Shaping a minibinder for a STAS domain

A lone tyrosine, the only aromatic residue of the site, sits on a loop beside a surface built mostly of helices. The target is a STAS domain-containing protein from an Armatimonadota bacterium, and a helical 68-residue minibinder meets it with its first and third helices.

Target: MMPNDDAFTTWISTLDDAPVAIVYLCGELDTAGVTLLLADLKEVINGNRSILFDAHLLSYIDATGLSALSSVQKALKDTGRGACIVGAHGLLERILVLSGAEGVFKRYETADEAIAEVGNPGW

Starting binder: SEEIFELLVEVNQELAAFLQRIIERLREEGGDEDDIDEAERMKAKLLANPDDEDVMEEANELIERFLN

Predicted complex (target, then binder):
Amino acid sequence: MMPNDDAFTTWISTLDDAPVAIVYLCGELDTAGVTLLLADLKEVINGNRSILFDAHLLSYIDATGLSALSSVQKALKDTGRGACIVGAHGLLERILVLSGAEGVFKRYETADEAIAEVGNPGW
Amino acid sequence: SEEIFELLVEVNQELAAFLQRIIERLREEGGDEDDIDEAERMKAKLLANPDDEDVMEEANELIERFLN
């Protein structure tokens, strides 16, 4: 058992043929993870791409974690961009309902579904 | 680092909004007035301390109690 190995990580893949960055969320997105996430996303937020949050590997998220995703979405919206979520499951689905935020993010099962709709209203 | 600070302030505001939605739900459902008062105080504390991660964690602990 290695409790210190449960750090939140992200990685980012930018697409050549769509104005989208895929942000993979891995591990536990709590208050400590939020600081790491925002540091990793700084350049994407300041750029010109919309964000696809891939949550397939997200094992835990709390209210601060969801609030961070929402704050990123608002920052992108201010510049005509959007953020969506693919692979929402478990705690993320539950906290979206509790927060009343299930309508804030367009949600898709796969990245291909999300990418096919990029540029559409509401994305 | 100053860009991170600004983003954390926005996260704090979204967390306060999350608490506000919980407060509204508790009022609609006839929830415990002590719970509503506690949530109101936590919201005020968040807004008074816009980049304090310890205050954010305190808010998370309160919200988890409502999730049970």
């Amino acid at each position: 058992m290695m409790p210190n190995d449960d750090a939140f990580t992200t990685w980012i893949s930018t697409l050549d043929d769509a104005p989208v960055a895929i942000v993979y969320l891995c591990g536990e997105l709590d208050t400590a993870g939020v600081t790491l996430l925002l540091a990793d996303l700084k350049e994407v937020i300041n750029g010109n791409r919309s964000i696809l949050f891939d949550a397939h590997l997200l094992s835990y998220i709390d209210a601060t974690g969801l609030s961070a995703l929402s704050s990123v979405q608002k920052a992108l919206k201010d510049t005509g961009r959007g953020a969506c979520i693919v692979g929402a499951h478990g705690l993320l689905e539950r906290i979206l309902v509790l927060s009343g935020a299930e309508g804030v993010f367009k949600r898709y099962e796969t990245a291909d579904e999300a990418i096919a709709e990029v540029g559409n209203p509401g994305w | 680092s100053e860009e991170i600070f600004e983003l954390l302030v926005e996260v704090n505001q979204e967390l306060a909004a999350f608490l506000q939605r919980i407060i509204e739900r508790l009022r609609e459902e006839g929830g415990d007035e002590d719970d509503i008062d506690e949530a109101e105080r936590m919201k005020a504390k968040l807004l008074a301390n816009p980049d304090d991660e310890d205050v954010m964690e305190e808010a998370n602990e309160l919200i988890e109690r409502f999730l049970n």

All structures and outcomes here come from computational prediction, and real binding may differ. Each mutant is built on the incumbent, the best design so far, and compared with it. Every mutation is in the binder.

Is F18K predicted to be beneficial, detrimental or neutral? Strongly detrimental. Binder Phe18, on the first helix, rests on a largely hydrophobic patch formed by target Ala63, Leu66, Ile95, Leu98 and Ser99. With lysine, no reliable complex emerges, probably because a charge suits this patch poorly. Phe18 stays.

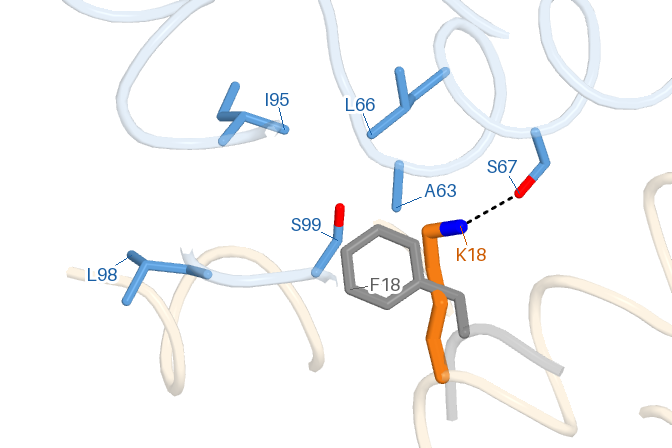
F18K near target Ala63, Leu66, Ile95 and Leu98, with the old side chain gray, the new one orange and target residues blue. In every panel, a dashed line is a polar contact in that particular model; only those that persist from model to model count as bonds in the text.

Does E64K weaken the predicted interaction? No, it is essentially unaffected. Glutamate and lysine at this third-helix position both hydrogen-bond to target Tyr60, so the sign of the charge seems to matter little. The incumbent stands.

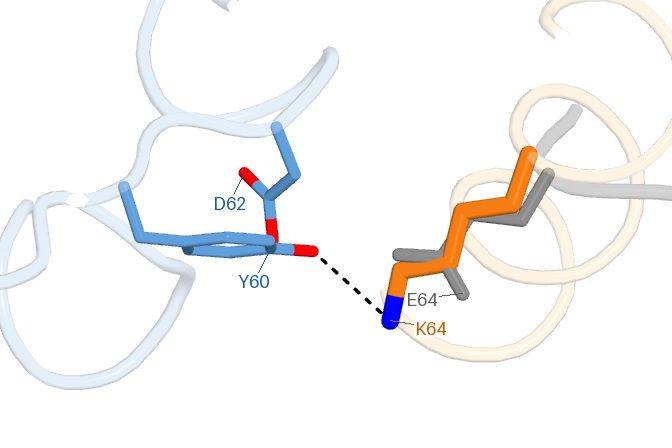
E64K beside target Tyr60 and Asp62.

After R21L, does predicted binding go down? Yes, it does. Binder Arg21, on the first helix, lies against target Ser99 and hydrogen-bonds to its backbone. Leucine only grazes that residue and cannot donate the bond, a likely reason for the loss. Arg21 is retained.

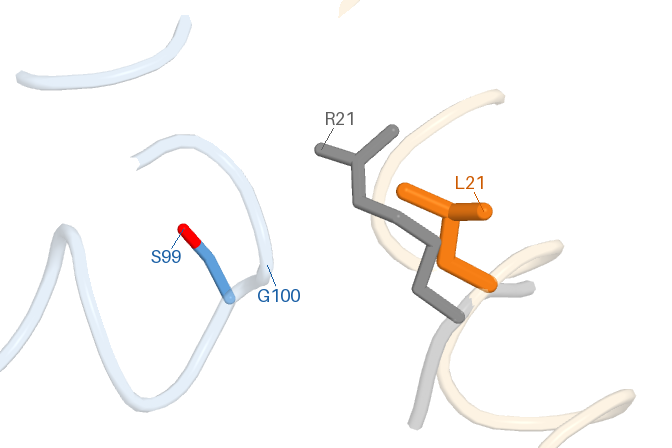
R21L beside target Ser99 and Gly100.

Are E3S and E14T together expected to help, harm or change nothing? They harm. On the binder's first helix, Ser3 gives up glutamate's contacts with target Lys42 and Asn46. Thr14 still touches target Ser67 and hydrogen-bonds to Ser71, but loses Ser70 and the salt bridge to Lys74. Either shortening could be responsible, and neither is kept.

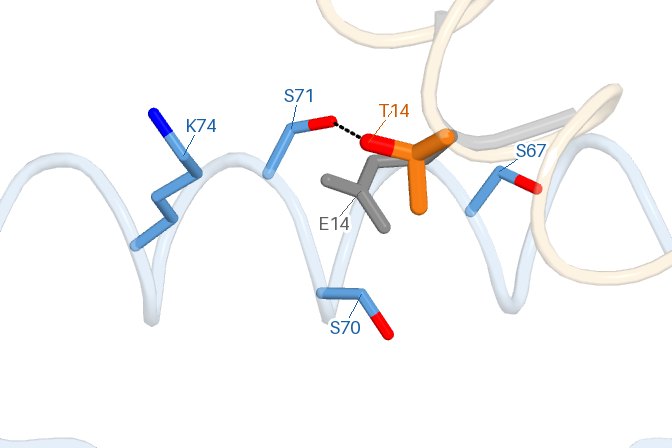
E14T among target Ser67, Ser70, Ser71 and Lys74.

Does E3L loosen the modelled interaction? No, it tightens it. Leucine forgoes the hydrogen bond to target Asn46 but packs against Lys42 and Ile45, whose hydrocarbon surfaces plausibly suit it better than they suit glutamate. Meanwhile, the salt bridge to target Lys74 passes from binder Glu14 to Glu10. This mutant becomes the incumbent.

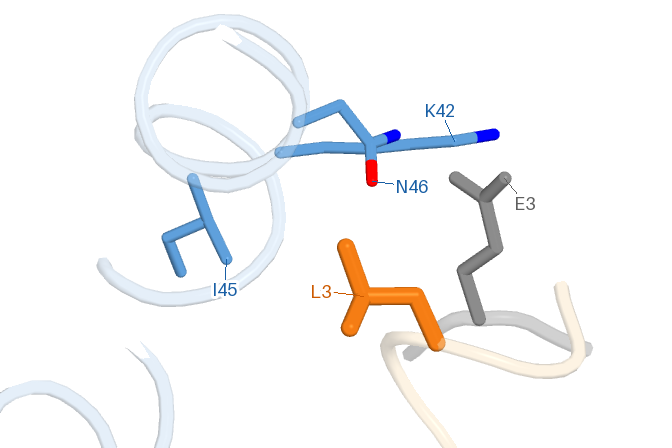
E3L beside target Lys42, Ile45 and Asn46.

With L7M and E14S, does predicted binding fall? Yes, it falls. In the binder's first helix, Met7 reaches beyond leucine's partner, target Leu38, to Ile45, Ser71 and Val72. Ser14 hydrogen-bonds to target Ser67 but no longer reaches Ser70. Their effects cannot be separated, and both are discarded.

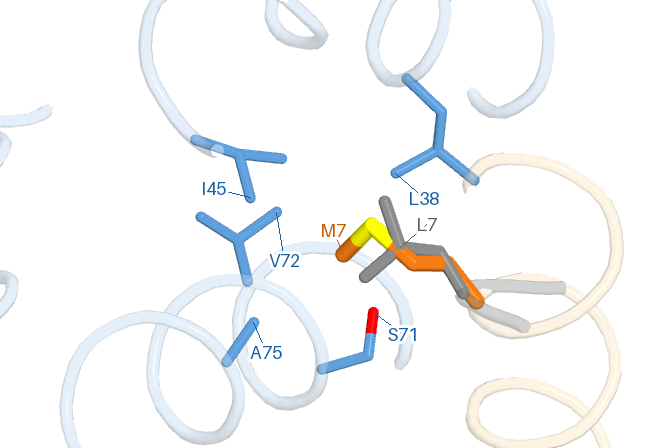
L7M among target Leu38, Ile45, Ser71 and Val72.

Is the predicted effect of S1W favorable, unfavorable or neutral? Very unfavorable. Ser1, at the binder's tip, merely brushes target Lys42, and tryptophan finds no lasting partner. The contacts do not explain so large a loss. Ser1 stays.

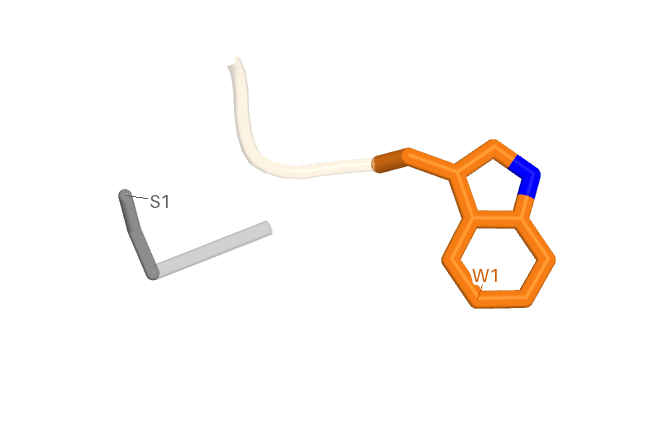
S1W, with the old binder laid onto the new pose and no target residue close enough to draw.

Do S1D and V11F weaken the computed interaction? Yes, severely, and the binder has no dependable placement. Binder Val11, midway along the first helix, fits against target Ser67 and Ala68, where a phenyl ring may be too bulky. However, the new charge at the tip could also contribute. Neither mutation is kept.

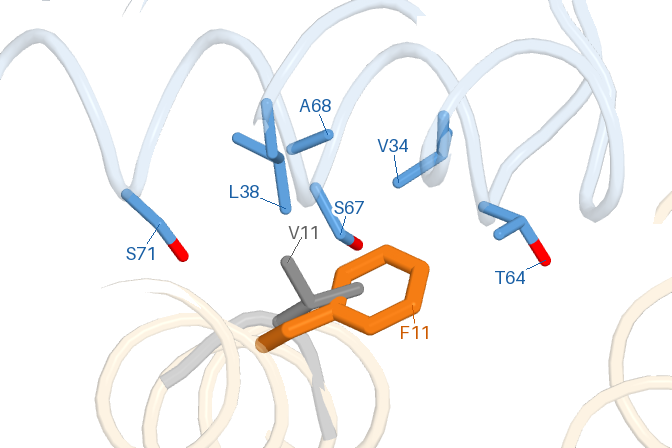
V11F near target Leu38, Ser67 and Ala68.

After F18W, does predicted binding drop? No, it stays about level. Tryptophan keeps phenylalanine's contacts with target Ala63, Ile95 and Ser99 and adds Leu66. The patch apparently accepts a larger aromatic without rewarding it, and Phe18 remains.

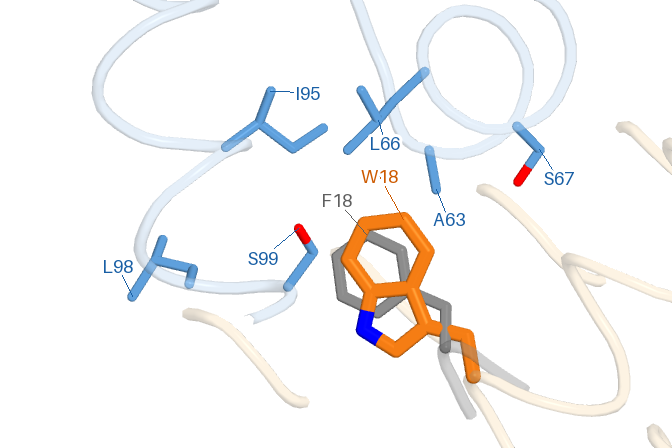
F18W among target Ala63, Leu66, Ile95 and Ser99.

Is L7I expected to be beneficial, detrimental or neutral? Highly detrimental. Isoleucine touches target Ile45, Ser71, Val72 and Ala75 as well as Leu38, but other links lapse, including binder Leu3 with target Lys42 and binder Glu53 with target Thr35. Branching close to the backbone may shift how the helix sits. Leu7 stays.

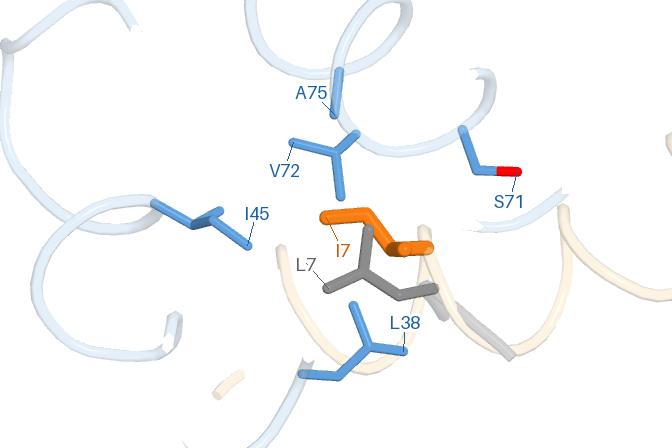
L7I among target Leu38, Ile45, Val72 and Ala75.

Does F18N weaken the predicted interaction? Yes, it does. Asparagine hydrogen-bonds to target Ser67 and still touches Ser99, but leaves Ala63 and Ile95. The polar bond seems a poor exchange for the ring's hydrophobic cover, and the incumbent holds.

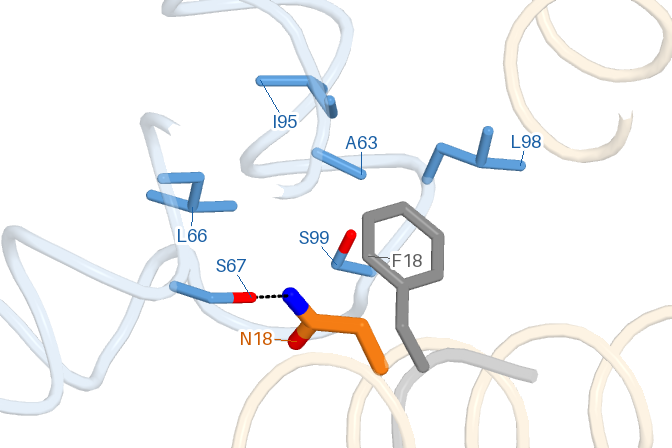
F18N near target Ser67, Ile95 and Ser99.

After L67I, does modelled binding go down? No, it goes up. Near the end of the binder's third helix, isoleucine lies against target Leu98 as leucine did, while a hydrogen bond from the binder backbone to target Arg94 disappears. These contacts leave the gain unexplained. L67I joins E3L in the incumbent.

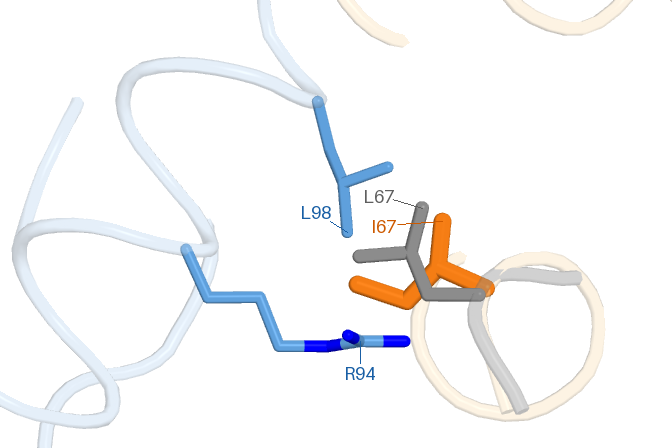
L67I beside target Arg94 and Leu98.

Is L15V predicted to help, harm or make no difference? It does great harm. Leu15, on the binder's first helix, spans target Ala63 and Thr64. Valine keeps Ala63 and bonds through its backbone to Ser67, but loses Thr64. Its shorter, branched shape may fit less well and is less suited to a helix. Leu15 stays.

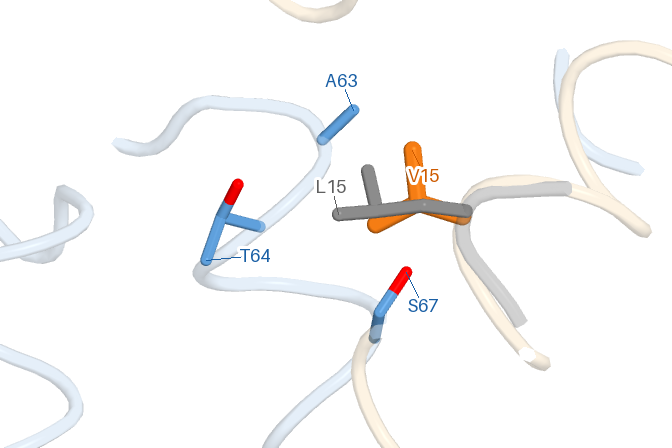
L15V beside target Ala63, Thr64 and Ser67.

Do L15I and F18Y weaken the modelled interaction? Yes, drastically, leaving no credible complex. These binder positions share target Ala63 as a partner. Isoleucine branches near the backbone as valine does, and tyrosine brings a hydroxyl toward the hydrophobic patch, so either may be at fault. Both are dropped.

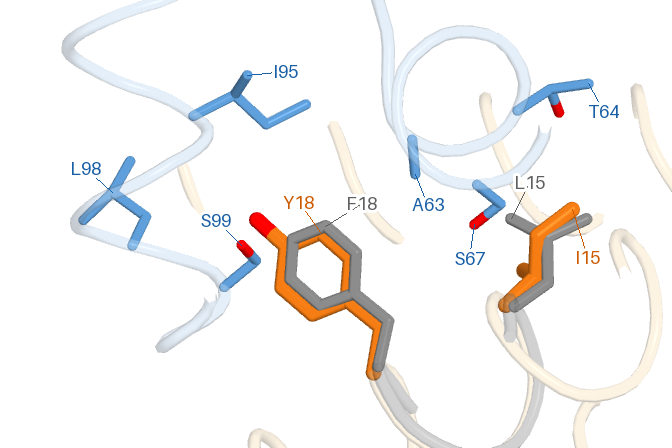
L15I and F18Y near target Ala63, Thr64, Ile95 and Leu98.

With S1G and F18Q, does predicted binding decline? Yes, steeply. Binder Gly1 has no persistent contact. Gln18 hydrogen-bonds to target Ser67 and the Ala63 backbone but abandons Ile95 and Leu98. That echoes the asparagine mutant, though the change at the tip may share the blame. The incumbent is unchanged.

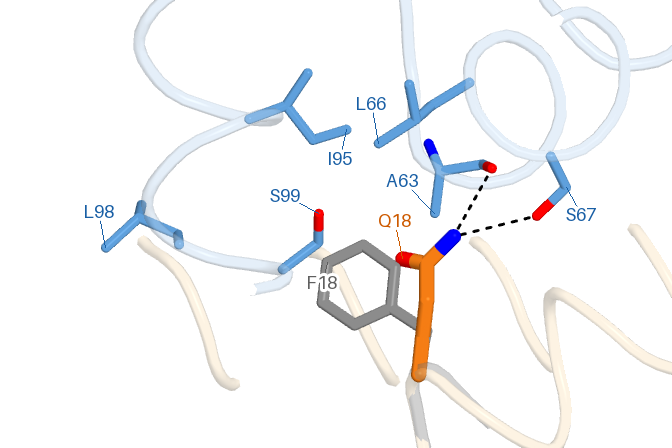
F18Q near target Ala63, Ser67, Ile95 and Leu98.

Is the computed effect of R21S beneficial, detrimental or neutral? About neutral. Serine loses arginine's packing against target Ser99 but preserves the hydrogen bond to its backbone. Set beside the leucine mutant, this suggests that the bond matters more than length or charge. Arg21 remains.

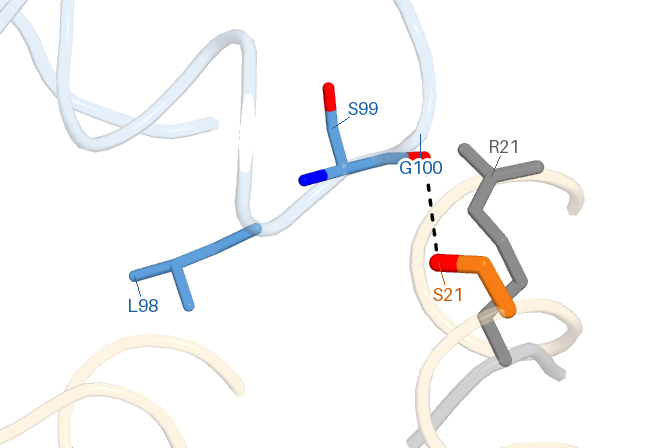
R21S beside target Leu98, Ser99 and Gly100.

Does E10G weaken the predicted interaction? No, it strengthens it greatly. Glu10, on the binder's first helix, leans on target Ser71 and forms a salt bridge with Lys74, whereas glycine hardly touches Ser71. Binder Leu7 now reaches target Val72, and the backbones of Leu7 and Leu15 hydrogen-bond to target Ser71 and Ser67. Removing the side chain may let the helix settle closer. E10G enters the incumbent.

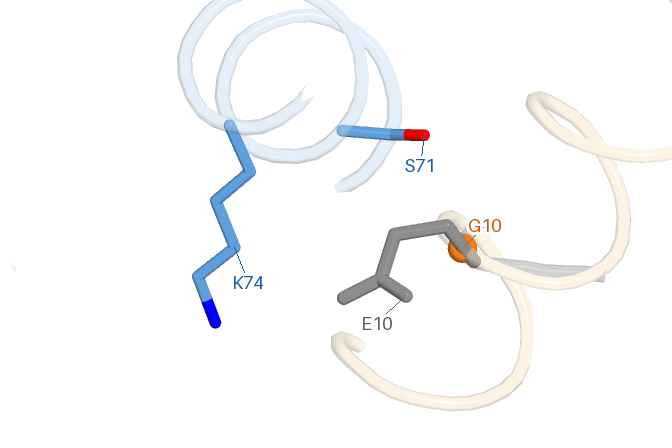
E10G beside target Ser71 and Lys74.

After N60Y, does expected binding go down? Yes, sharply. Binder Asn60, on the third helix, hydrogen-bonds to target Asp62 and Thr64 and to the backbone of Ala63 and Thr64. Tyrosine merely rests on Asp62, and binder Glu57 loses its bond to target Thr31. A small amide probably serves this turn from loop into helix as a ring cannot. Asn60 stays.

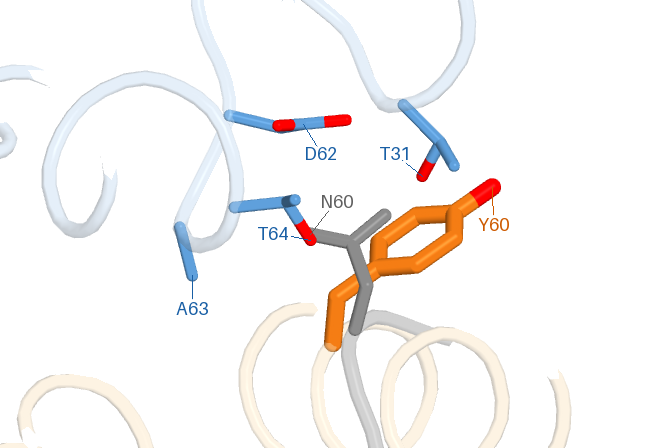
N60Y among target Thr31, Asp62, Ala63 and Thr64.

Are E53L and E64M together predicted to be beneficial, detrimental or neutral? Beneficial. In the incumbent, both third-helix glutamates only skim the target. Binder Leu53 now packs against target Thr35, and Met64 against target Asp62 and Ala63. Replacing loosely engaged charges with nonpolar contact may explain the gain, but neither mutation can be credited alone. Both are kept.

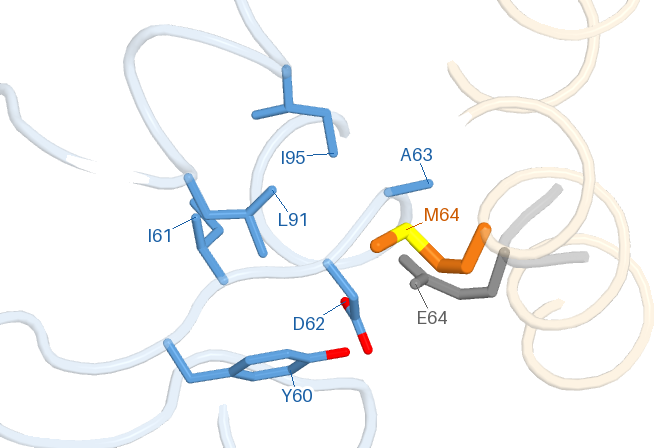
E64M near target Tyr60, Asp62 and Ala63.

The best design overall carries E3L, E10G, E53L, E64M and L67I. It is predicted to bind far better than the start, with a confidently modelled interface.

Final binder: SELIFELLVGVNQELAAFLQRIIERLREEGGDEDDIDEAERMKAKLLANPDDLDVMEEANELIMRFIN

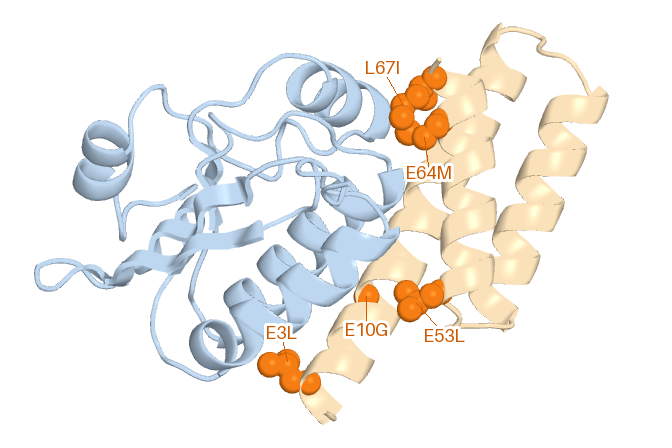
The final complex, with the target pale blue, the binder pale orange and the side chains that differ from the start as orange spheres.

Along the binder's first helix, the predictions favor leucines at 3 and 7 against target Lys42, Ile45, Leu38 and Val72, leucine at 15 against Ala63, and phenylalanine or tryptophan at 18 over Ile95 and its neighbors. They favor glycine at 10, facing target Ser71, and a hydrogen-bond donor at 21 for the target's Ser99 backbone. Binder Val11 and Glu14, the latter again paired with target Lys74, are reasonable to keep, though neither is tested alone.

On the third helix, the predictions favor Asn60 for its hydrogen bonds around target Asp62 to Thr64, isoleucine at 67 against target Leu98, and the nonpolar pair Leu53 and Met64. They disfavor charged or small polar side chains at binder position 18, branching near the backbone at 7 and 15, leucine at 21, tyrosine at 60 and tryptophan at the binder's tip.